A proline sits one step from the end of our target, in a short tail that trails out of a helix. The target is a DUF465 domain-containing protein from Rhodocyclales, and the binder is an antibody Fv. Every structure and every verdict on binding here comes from computation, with no experiment behind it.

Here is the target: MSDMFEEAINLRHRLDVLRAEHRELDNAISRLSCAPDEDELAMRRLKKRKLIVRDRITLIERVLRPESPA

And here is the starting antibody: VH: QVHLVQSGSELKKPGASVKVSCKASGYTSTDLMIKWVRQAPGQGLEWMGWIIPALGAIAYAQGFTGRFVFSLDTSVDTAFLEISSLKTEDTGIYYCATDEYKEVSDDPYDDEIYVVWGRGTLVTVSS VL: QSVLTQPPSASGTPGQSVNISCSGSSSNIADSYFYWYQQLPGTAPKLLIYRNNKRPSGVPDRFSGSKSDTSASLAISGLRSEDEADYYCATVDSITKDQLFGGGTKLTVL

In silico complex, binder last:
Amino acid sequence: MSDMFEEAINLRHRLDVLRAEHRELDNAISRLSCAPDEDELAMRRLKKRKLIVRDRITLIERVLRPESPA
Amino acid sequence: QVHLVQSGSELKKPGASVKVSCKASGYTSTDLMIKWVRQAPGQGLEWMGWIIPALGAIAYAQGFTGRFVFSLDTSVDTAFLEISSLKTEDTGIYYCATDEYKEVSDDPYDDEIYVVWGRGTLVTVSS
Amino acid sequence: QSVLTQPPSASGTPGQSVNISCSGSSSNIADSYFYWYQQLPGTAPKLLIYRNNKRPSGVPDRFSGSKSDTSASLAISGLRSEDEADYYCATVDSITKDQLFGGGTKLTVL
Repeated sequence: MSDMFEEAINLRHRLDVLRAEHRELDNAISRLSCAPDEDELAMRRLKKRKLIVRDRITLIERVLRPESPA
Repeated sequence: QVHLVQSGSELKKPGASVKVSCKASGYTSTDLMIKWVRQAPGQGLEWMGWIIPALGAIAYAQGFTGRFVFSLDTSVDTAFLEISSLKTEDTGIYYCATDEYKEVSDDPYDDEIYVVWGRGTLVTVSS
Repeated sequence: QSVLTQPPSASGTPGQSVNISCSGSSSNIADSYFYWYQQLPGTAPKLLIYRNNKRPSGVPDRFSGSKSDTSASLAISGLRSEDEADYYCATVDSITKDQLFGGGTKLTVL
């Protein structure tokens, strides 16, 4: 079993975890934006985390694509 | 735009070690994926593997799982390839490369891809 | 292990067209994109074609790529003396994730 194959399995597991986190962040942002007295600082923190998670997802997806050398 | 600046040529004896550097300039993110490629004299290109520091992910191609170590120093945005117990067959040019992506539509498979290569580092191992 | 096979050499005269083939040994690469690299003497490789048939900015349209199943072809029309170089195809085995280079083709422009 190649090192590339084993690392791809590890990255797919991490991708699943990150996708779940991204969905949770989306839900939290939506709920906070609908609140009468939304906390602007909390909203900024959630949006910042969501961008970080999205960027990580994109990076892993590029590694796992069946294309080279991307 | 990213540029990859590689360290200068190395002349080594068998059994020594060498550490080749690849500095990313014009790019300060830890999201880089650095790929390493070897080219022996008069031969073709060989993928050695890659490192993605932001993910703590490293993978070595078949045949490169022993004496070859990839690392990154994020304080200076520099990737390293270290080769220990050098052999004469390690003689060759060692390249680092990374990809850049440019979004052109809502479909990420439409992204334009640019591959940025360093100039290469010649490592000569002779007795 | 999947293998990409290229002819070791190709030749043509200025103004002619040439095709460089790249044959894959395994169905594992049927769903993978092919890439082509040009390596001029004494220089680093340069991406010429990505995702089977796309050109990065700055690559002339006389370079084109195609794919059929597990094989790929690079076509160069209107050959120029500066096209004299080594050409490498590349892809990924979609199952093992091994990155692959073809053995390279030395193009001579006579």

Numbering runs sequentially along each chain, rather than by an antibody scheme. At the outset, the heavy chain lies against the target's helices around Met4, Glu7, Leu59 and Val63, while the light chain meets the target's N-terminus and its tail, from Pro66 to Pro69. Each mutant is built on the best design so far, which we call the baseline.

We begin with light-chain Val92Lys, in CDR-L3, and it is superior by the score. The valine rests against target Pro66, Glu67 and Ser68, whereas the lysine hydrogen-bonds to the backbone of target Val63. The end of a helix exposes carbonyl oxygens, so a long, positive side chain plausibly suits this spot. We keep the lysine.

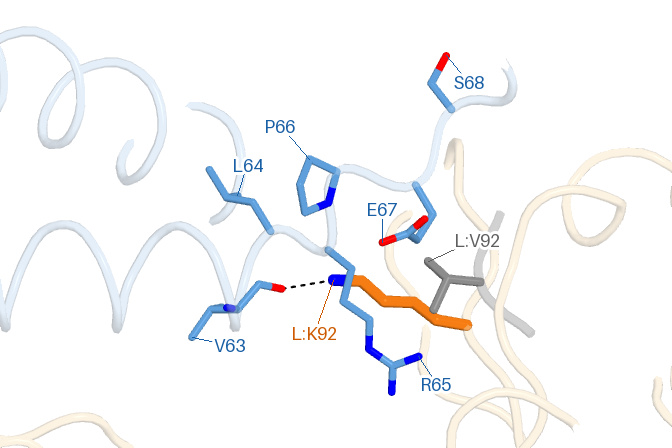
Light-chain Val92Lys, with the old side chain in gray, the new one in orange and target Val63 through Ser68 in blue. In every panel, a dashed line is a polar contact in that particular model; the discussion ignores those that don't recur across predictions.

Next come light-chain Tyr33Asp and Lys97Ala, a pair predicted to be beneficial. Position 33, in CDR-L1, stays against target Glu67 and adds a backbone-to-backbone hydrogen bond with Pro66. In CDR-L3, the alanine only grazes target Met4 and Ala8, where the lysine was packed. Taking a charge off that nonpolar patch may help, but we cannot divide the credit. Both changes go forward.

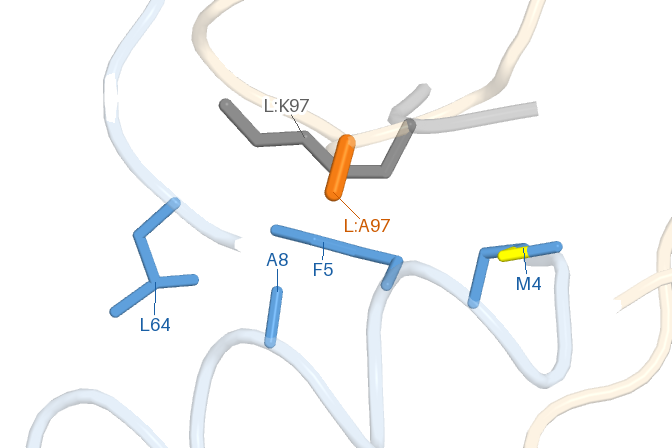
Light-chain Lys97Ala beside target Met4, Phe5, Ala8 and Leu64.

Now we combine heavy-chain Asp31Leu and Met33Ile with light-chain Ala97Ile. By the score, this mutant is superior. In CDR-H1, an aspartate close to the like charge of target Asp55 gives way to a leucine lying against Asp55, Thr58 and Leu59, and position 33 moves from target Val63 to Leu59. Light-chain Ile97 fits against target Met4, Ala8 and Leu64. Less repulsion and fuller nonpolar packing are likely reasons, and all three changes join the baseline.

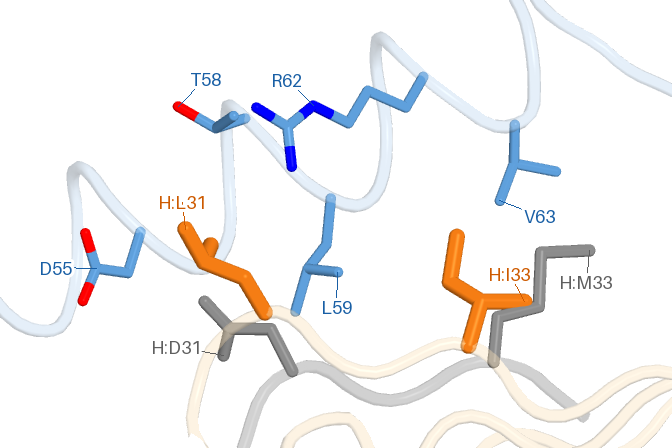
Heavy-chain Asp31Leu and Met33Ile with target Asp55, Thr58, Leu59 and Val63.

Heavy-chain Tyr101Asn, together with light-chain Tyr35Thr and Arg51Asp, is predicted to be strongly deleterious. The antibody shifts on the target. Heavy-chain position 101 leaves target Arg62 for a hydrogen bond to Arg56, light-chain position 35 lets go of the tail, and light-chain position 51 trades target Glu67 for a salt bridge with Lys48. The new polar contacts apparently cannot make up for the old arrangement, so the baseline stands.

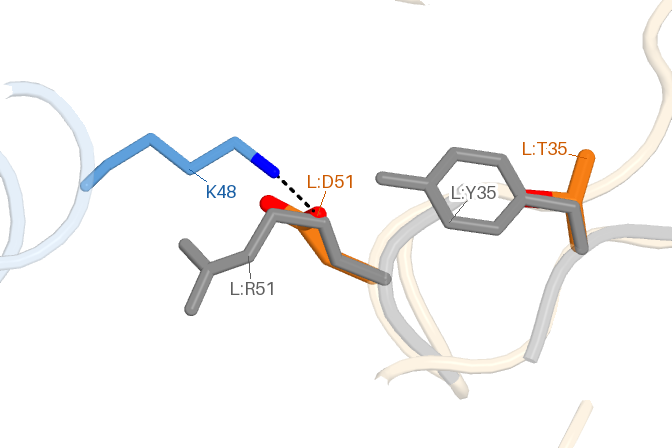
Light-chain Tyr35Thr and Arg51Asp near target Lys48, with the old binder laid onto the new pose.

What about light-chain Asp33Arg, Lys92Val and Gln99Asp? The mutant is far inferior by the score. It cannot be placed on the target with confidence, so we have no new contacts to read. In the baseline, all three positions hold the tail, and light-chain Lys92 now hydrogen-bonds to the backbone of target Arg62, Val63, Arg65 and Pro69. A valine side chain cannot do that, though the other changes may also matter.

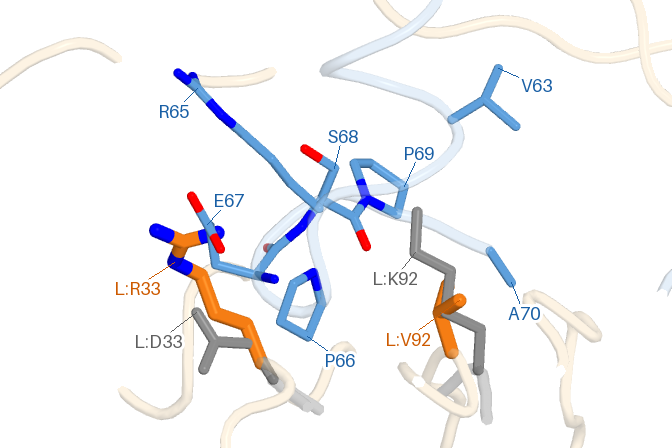
Light-chain Lys92Val and Asp33Arg, laid onto the earlier pose beside target Val63 and Arg65 through Ala70.

Light-chain Ser32Lys, in CDR-L1, is predicted to be deleterious. The serine touches target Pro66, while the lysine finds no lasting partner, and heavy-chain Lys35 and Trp47 lose target Ala70. A small residue here may help the whole tail settle, and the serine stays.

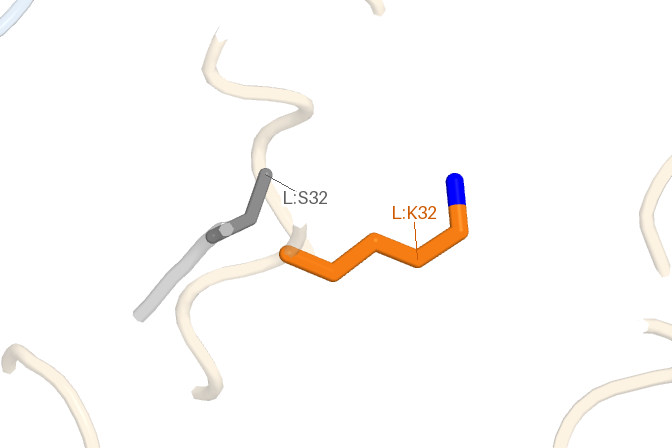
Light-chain Ser32Lys, with the old binder laid onto the new pose and no target residue near enough to draw.

Turning to CDR-H3, we find heavy-chain Ile113Tyr far inferior by the score. The isoleucine sits against target Pro69, but the tyrosine makes no stable contact, and heavy-chain packing on target Thr58, Arg62 and Ala70 is lost in places too. The ring is probably too bulky for the space beside the proline.

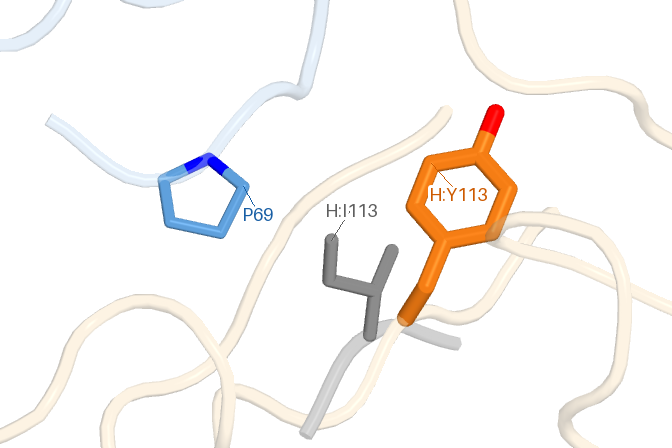
Heavy-chain Ile113Tyr and target Pro69.

At the same position, heavy-chain Ile113Leu is inferior by the score, although less so than tyrosine. Leucine still reaches target Pro69, yet other binder residues lose contacts with target Thr58, Pro66 and Glu67. Leucine and isoleucine differ only in branching, which suggests that shape matters here as well as size. We retain isoleucine.

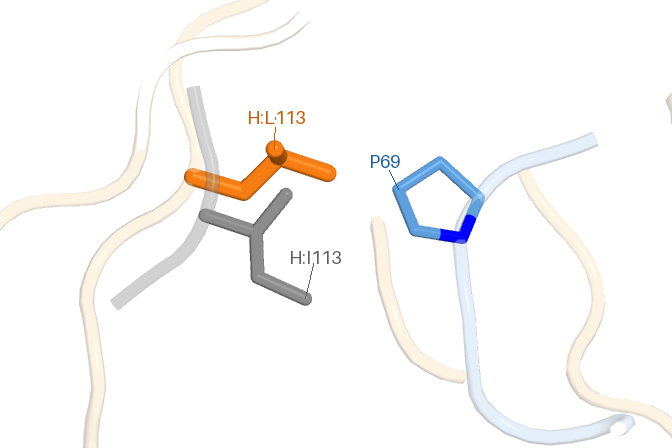
Heavy-chain Ile113Leu and target Pro69.

Light-chain Lys92Arg is predicted to be deleterious. Arginine preserves the charge and the hydrogen bonds to the backbone of target Arg62, Val63 and Arg65, and it leans on Val63. However, it gives up the bond to Pro69 and the packing against Pro66 and Ala70. Lysine's compact tip seems better able to gather helix end and tail together than arginine's broad, flat one.

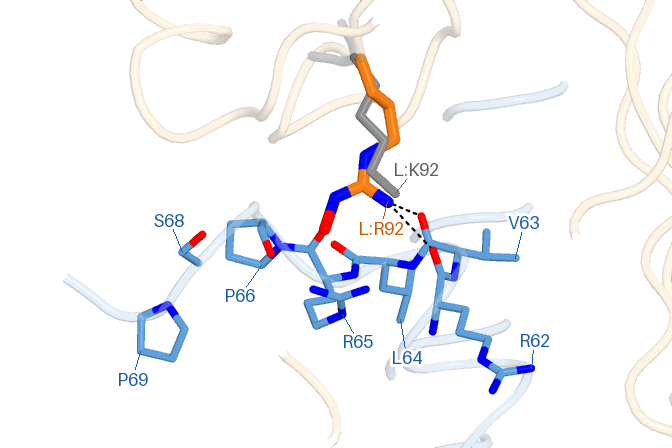
Light-chain Lys92Arg among target Arg62, Val63, Arg65, Pro66 and Pro69.

Suppose we return the light chain to its starting sequence, with Asp33Tyr, Lys92Val and Ile97Lys. The result is far inferior by the score. Light-chain Tyr33 lacks the backbone bond to target Pro66, and light-chain Val92 touches that proline but makes none of the lysine's hydrogen bonds. Light-chain Lys97 bonds to the backbone of target Leu64 while bringing its positive charge near Arg12. This agrees with the earlier gains, without singling out one change.

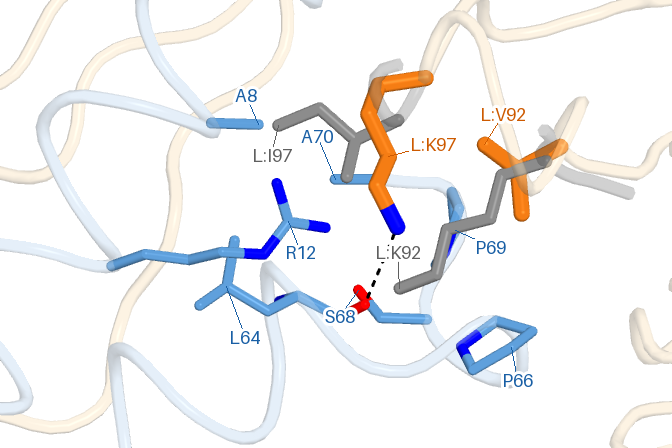
Light-chain Lys92Val and Ile97Lys with target Ala8, Arg12, Leu64, Pro66 and Pro69.

For heavy-chain Tyr109His with light-chain Asp33Lys and Tyr35Asp, the predicted effect is neutral. The histidine only brushes target Glu67, and light-chain Asp35 keeps target Pro69 but loses the tyrosine's bond to the Glu67 backbone. Despite its reversed charge, light-chain position 33 makes the same contacts as before, perhaps because its hydrogen bond uses the main chain. With no clear gain, the baseline is unchanged.

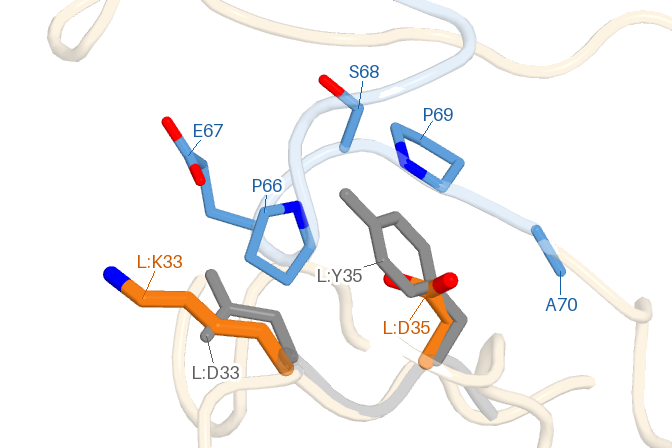
Light-chain Tyr35Asp and Asp33Lys along target Pro66 through Ala70.

Pairing heavy-chain Tyr109Ile with light-chain Ser32Tyr gives a mutant that is inferior by the score. The isoleucine still meets target Glu67. The new tyrosine spreads over target Leu64, Arg65 and Pro66 and bonds to the Leu64 backbone, yet heavy-chain Lys35 and Trp47 lose target Ala70. We saw that loss with lysine at light-chain position 32, so a large residue there may displace the tail's tip.

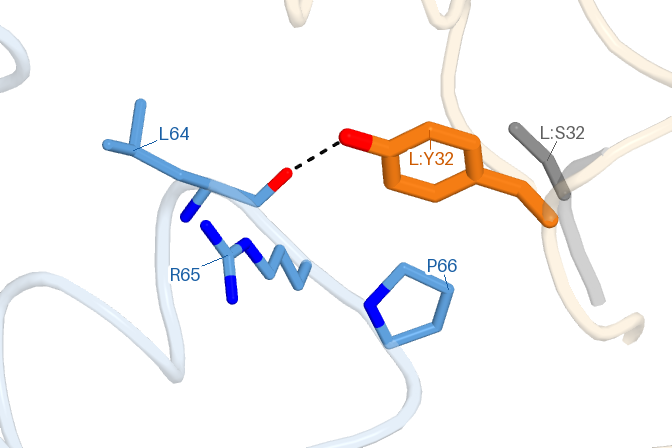
Light-chain Ser32Tyr beside target Leu64, Arg65 and Pro66.

Heavy-chain Ala59Ser, with light-chain Tyr35Ile and Ile97Lys, is predicted to be deleterious. The pose moves, and in CDR-H2 both position 59 and Trp50 come away from target Met4 and Glu7. Light-chain Ile35 retains only target Pro69, while light-chain Lys97 bonds to the backbone of target Leu64 but leaves Met4 and Ala8. A looser hold on the N-terminal helix is a likely cost.

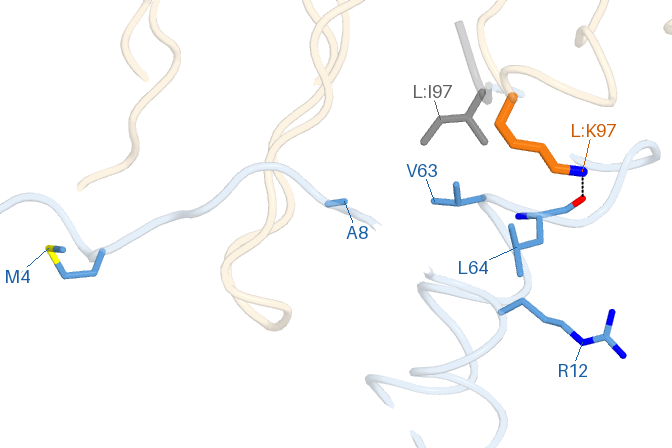
Light-chain Ile97Lys with target Met4, Ala8, Arg12 and Leu64.

Now consider heavy-chain Leu31Asp with light-chain Ser94Leu. By the score, the pair is inferior. The light-chain leucine keeps a backbone hydrogen bond to target Arg12 and adds contact with Pro66. The heavy-chain aspartate still touches target Leu59, but loses Thr58 and again faces Asp55. That repulsion is the natural suspect, although it is not tested alone.

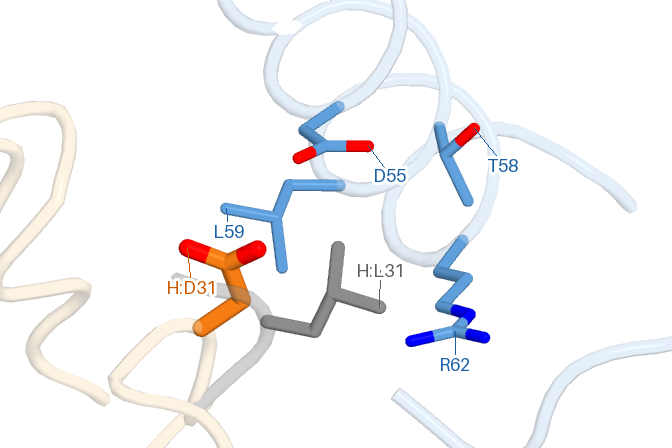
Heavy-chain Leu31Asp near target Asp55, Thr58, Leu59 and Arg62.

Taken together, heavy-chain Leu31Asn, Leu55Met and Tyr101His are predicted to be strongly deleterious. The asparagine reaches only target Leu59. The methionine covers target Arg56, Leu59 and Ile60 as leucine did, but the backbone bond to Arg14 disappears. The histidine keeps target Arg62 and adds Pro69, and contacts around Ala70 rearrange. These modest differences do not fully explain so large a drop.

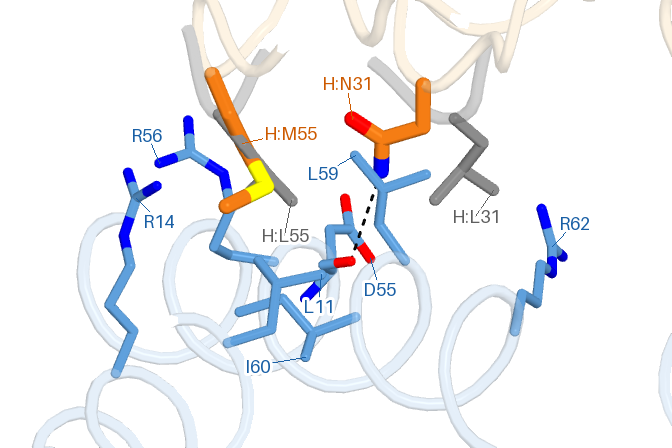
Heavy-chain Leu55Met and Leu31Asn with target Arg14, Asp55, Arg56, Leu59 and Ile60.

In CDR-H3, heavy-chain Asp99Leu with Tyr109Phe is inferior by the score. Position 99 touches target Pro69 either way, but the phenylalanine loses target Glu67, as does light-chain Arg51. Polar groups may suit this part of the tail better, though either change could be responsible.

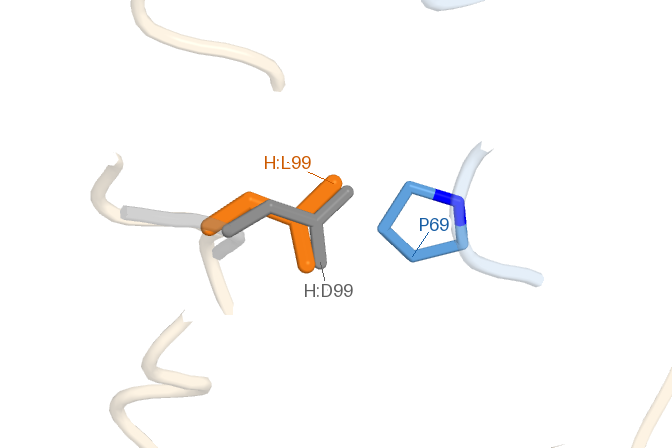
Heavy-chain Asp99Leu and target Pro69.

The best design overall is therefore the third mutant, carrying heavy-chain Asp31Leu and Met33Ile and light-chain Tyr33Asp, Val92Lys and Lys97Ile. It is far superior to the start by the score, and its interface is predicted with confidence.

Here is its sequence: VH: QVHLVQSGSELKKPGASVKVSCKASGYTSTLLIIKWVRQAPGQGLEWMGWIIPALGAIAYAQGFTGRFVFSLDTSVDTAFLEISSLKTEDTGIYYCATDEYKEVSDDPYDDEIYVVWGRGTLVTVSS VL: QSVLTQPPSASGTPGQSVNISCSGSSSNIADSDFYWYQQLPGTAPKLLIYRNNKRPSGVPDRFSGSKSDTSASLAISGLRSEDEADYYCATKDSITIDQLFGGGTKLTVL

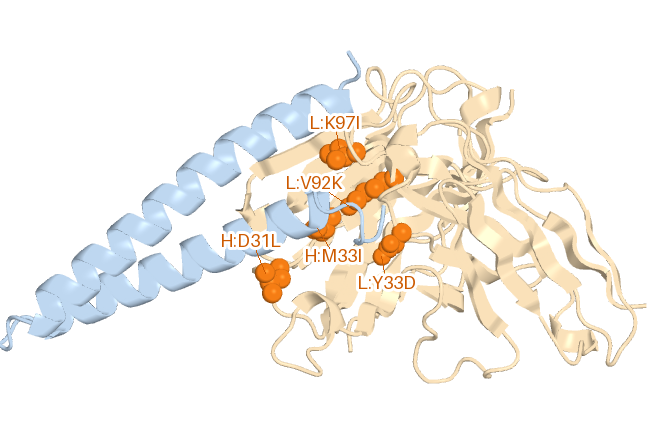
The whole final complex, with the target in pale blue, the binder in pale orange and side chains that differ from the start as orange spheres.

So what does this target want? The predictions favor a binder that holds the end of the helix and the tail together, largely through their backbone. The clearest evidence, from single changes, is for lysine at light-chain position 92, isoleucine at heavy-chain position 113 against target Pro69, and a small serine at light-chain position 32 beside target Pro66. Heavy-chain Lys35 and Trp47 and light-chain Gln99 receive the target's terminal Ala70.

On the helices, the predictions favor nonpolar side chains, although here the evidence comes from combined changes. Heavy-chain Leu31, Ile33 and Leu55 surround target Leu59, while heavy-chain Trp50 and Ala59 and light-chain Ile97 cover the patch around target Met4.

They disfavor an acid facing target Asp55, a lysine near target Arg12, and extra bulk at light-chain position 32 or heavy-chain position 113. Light-chain position 33 appears to accept either charge. Around target Pro69, however, even arginine for light-chain Lys92 or leucine for heavy-chain Ile113 is predicted to weaken binding.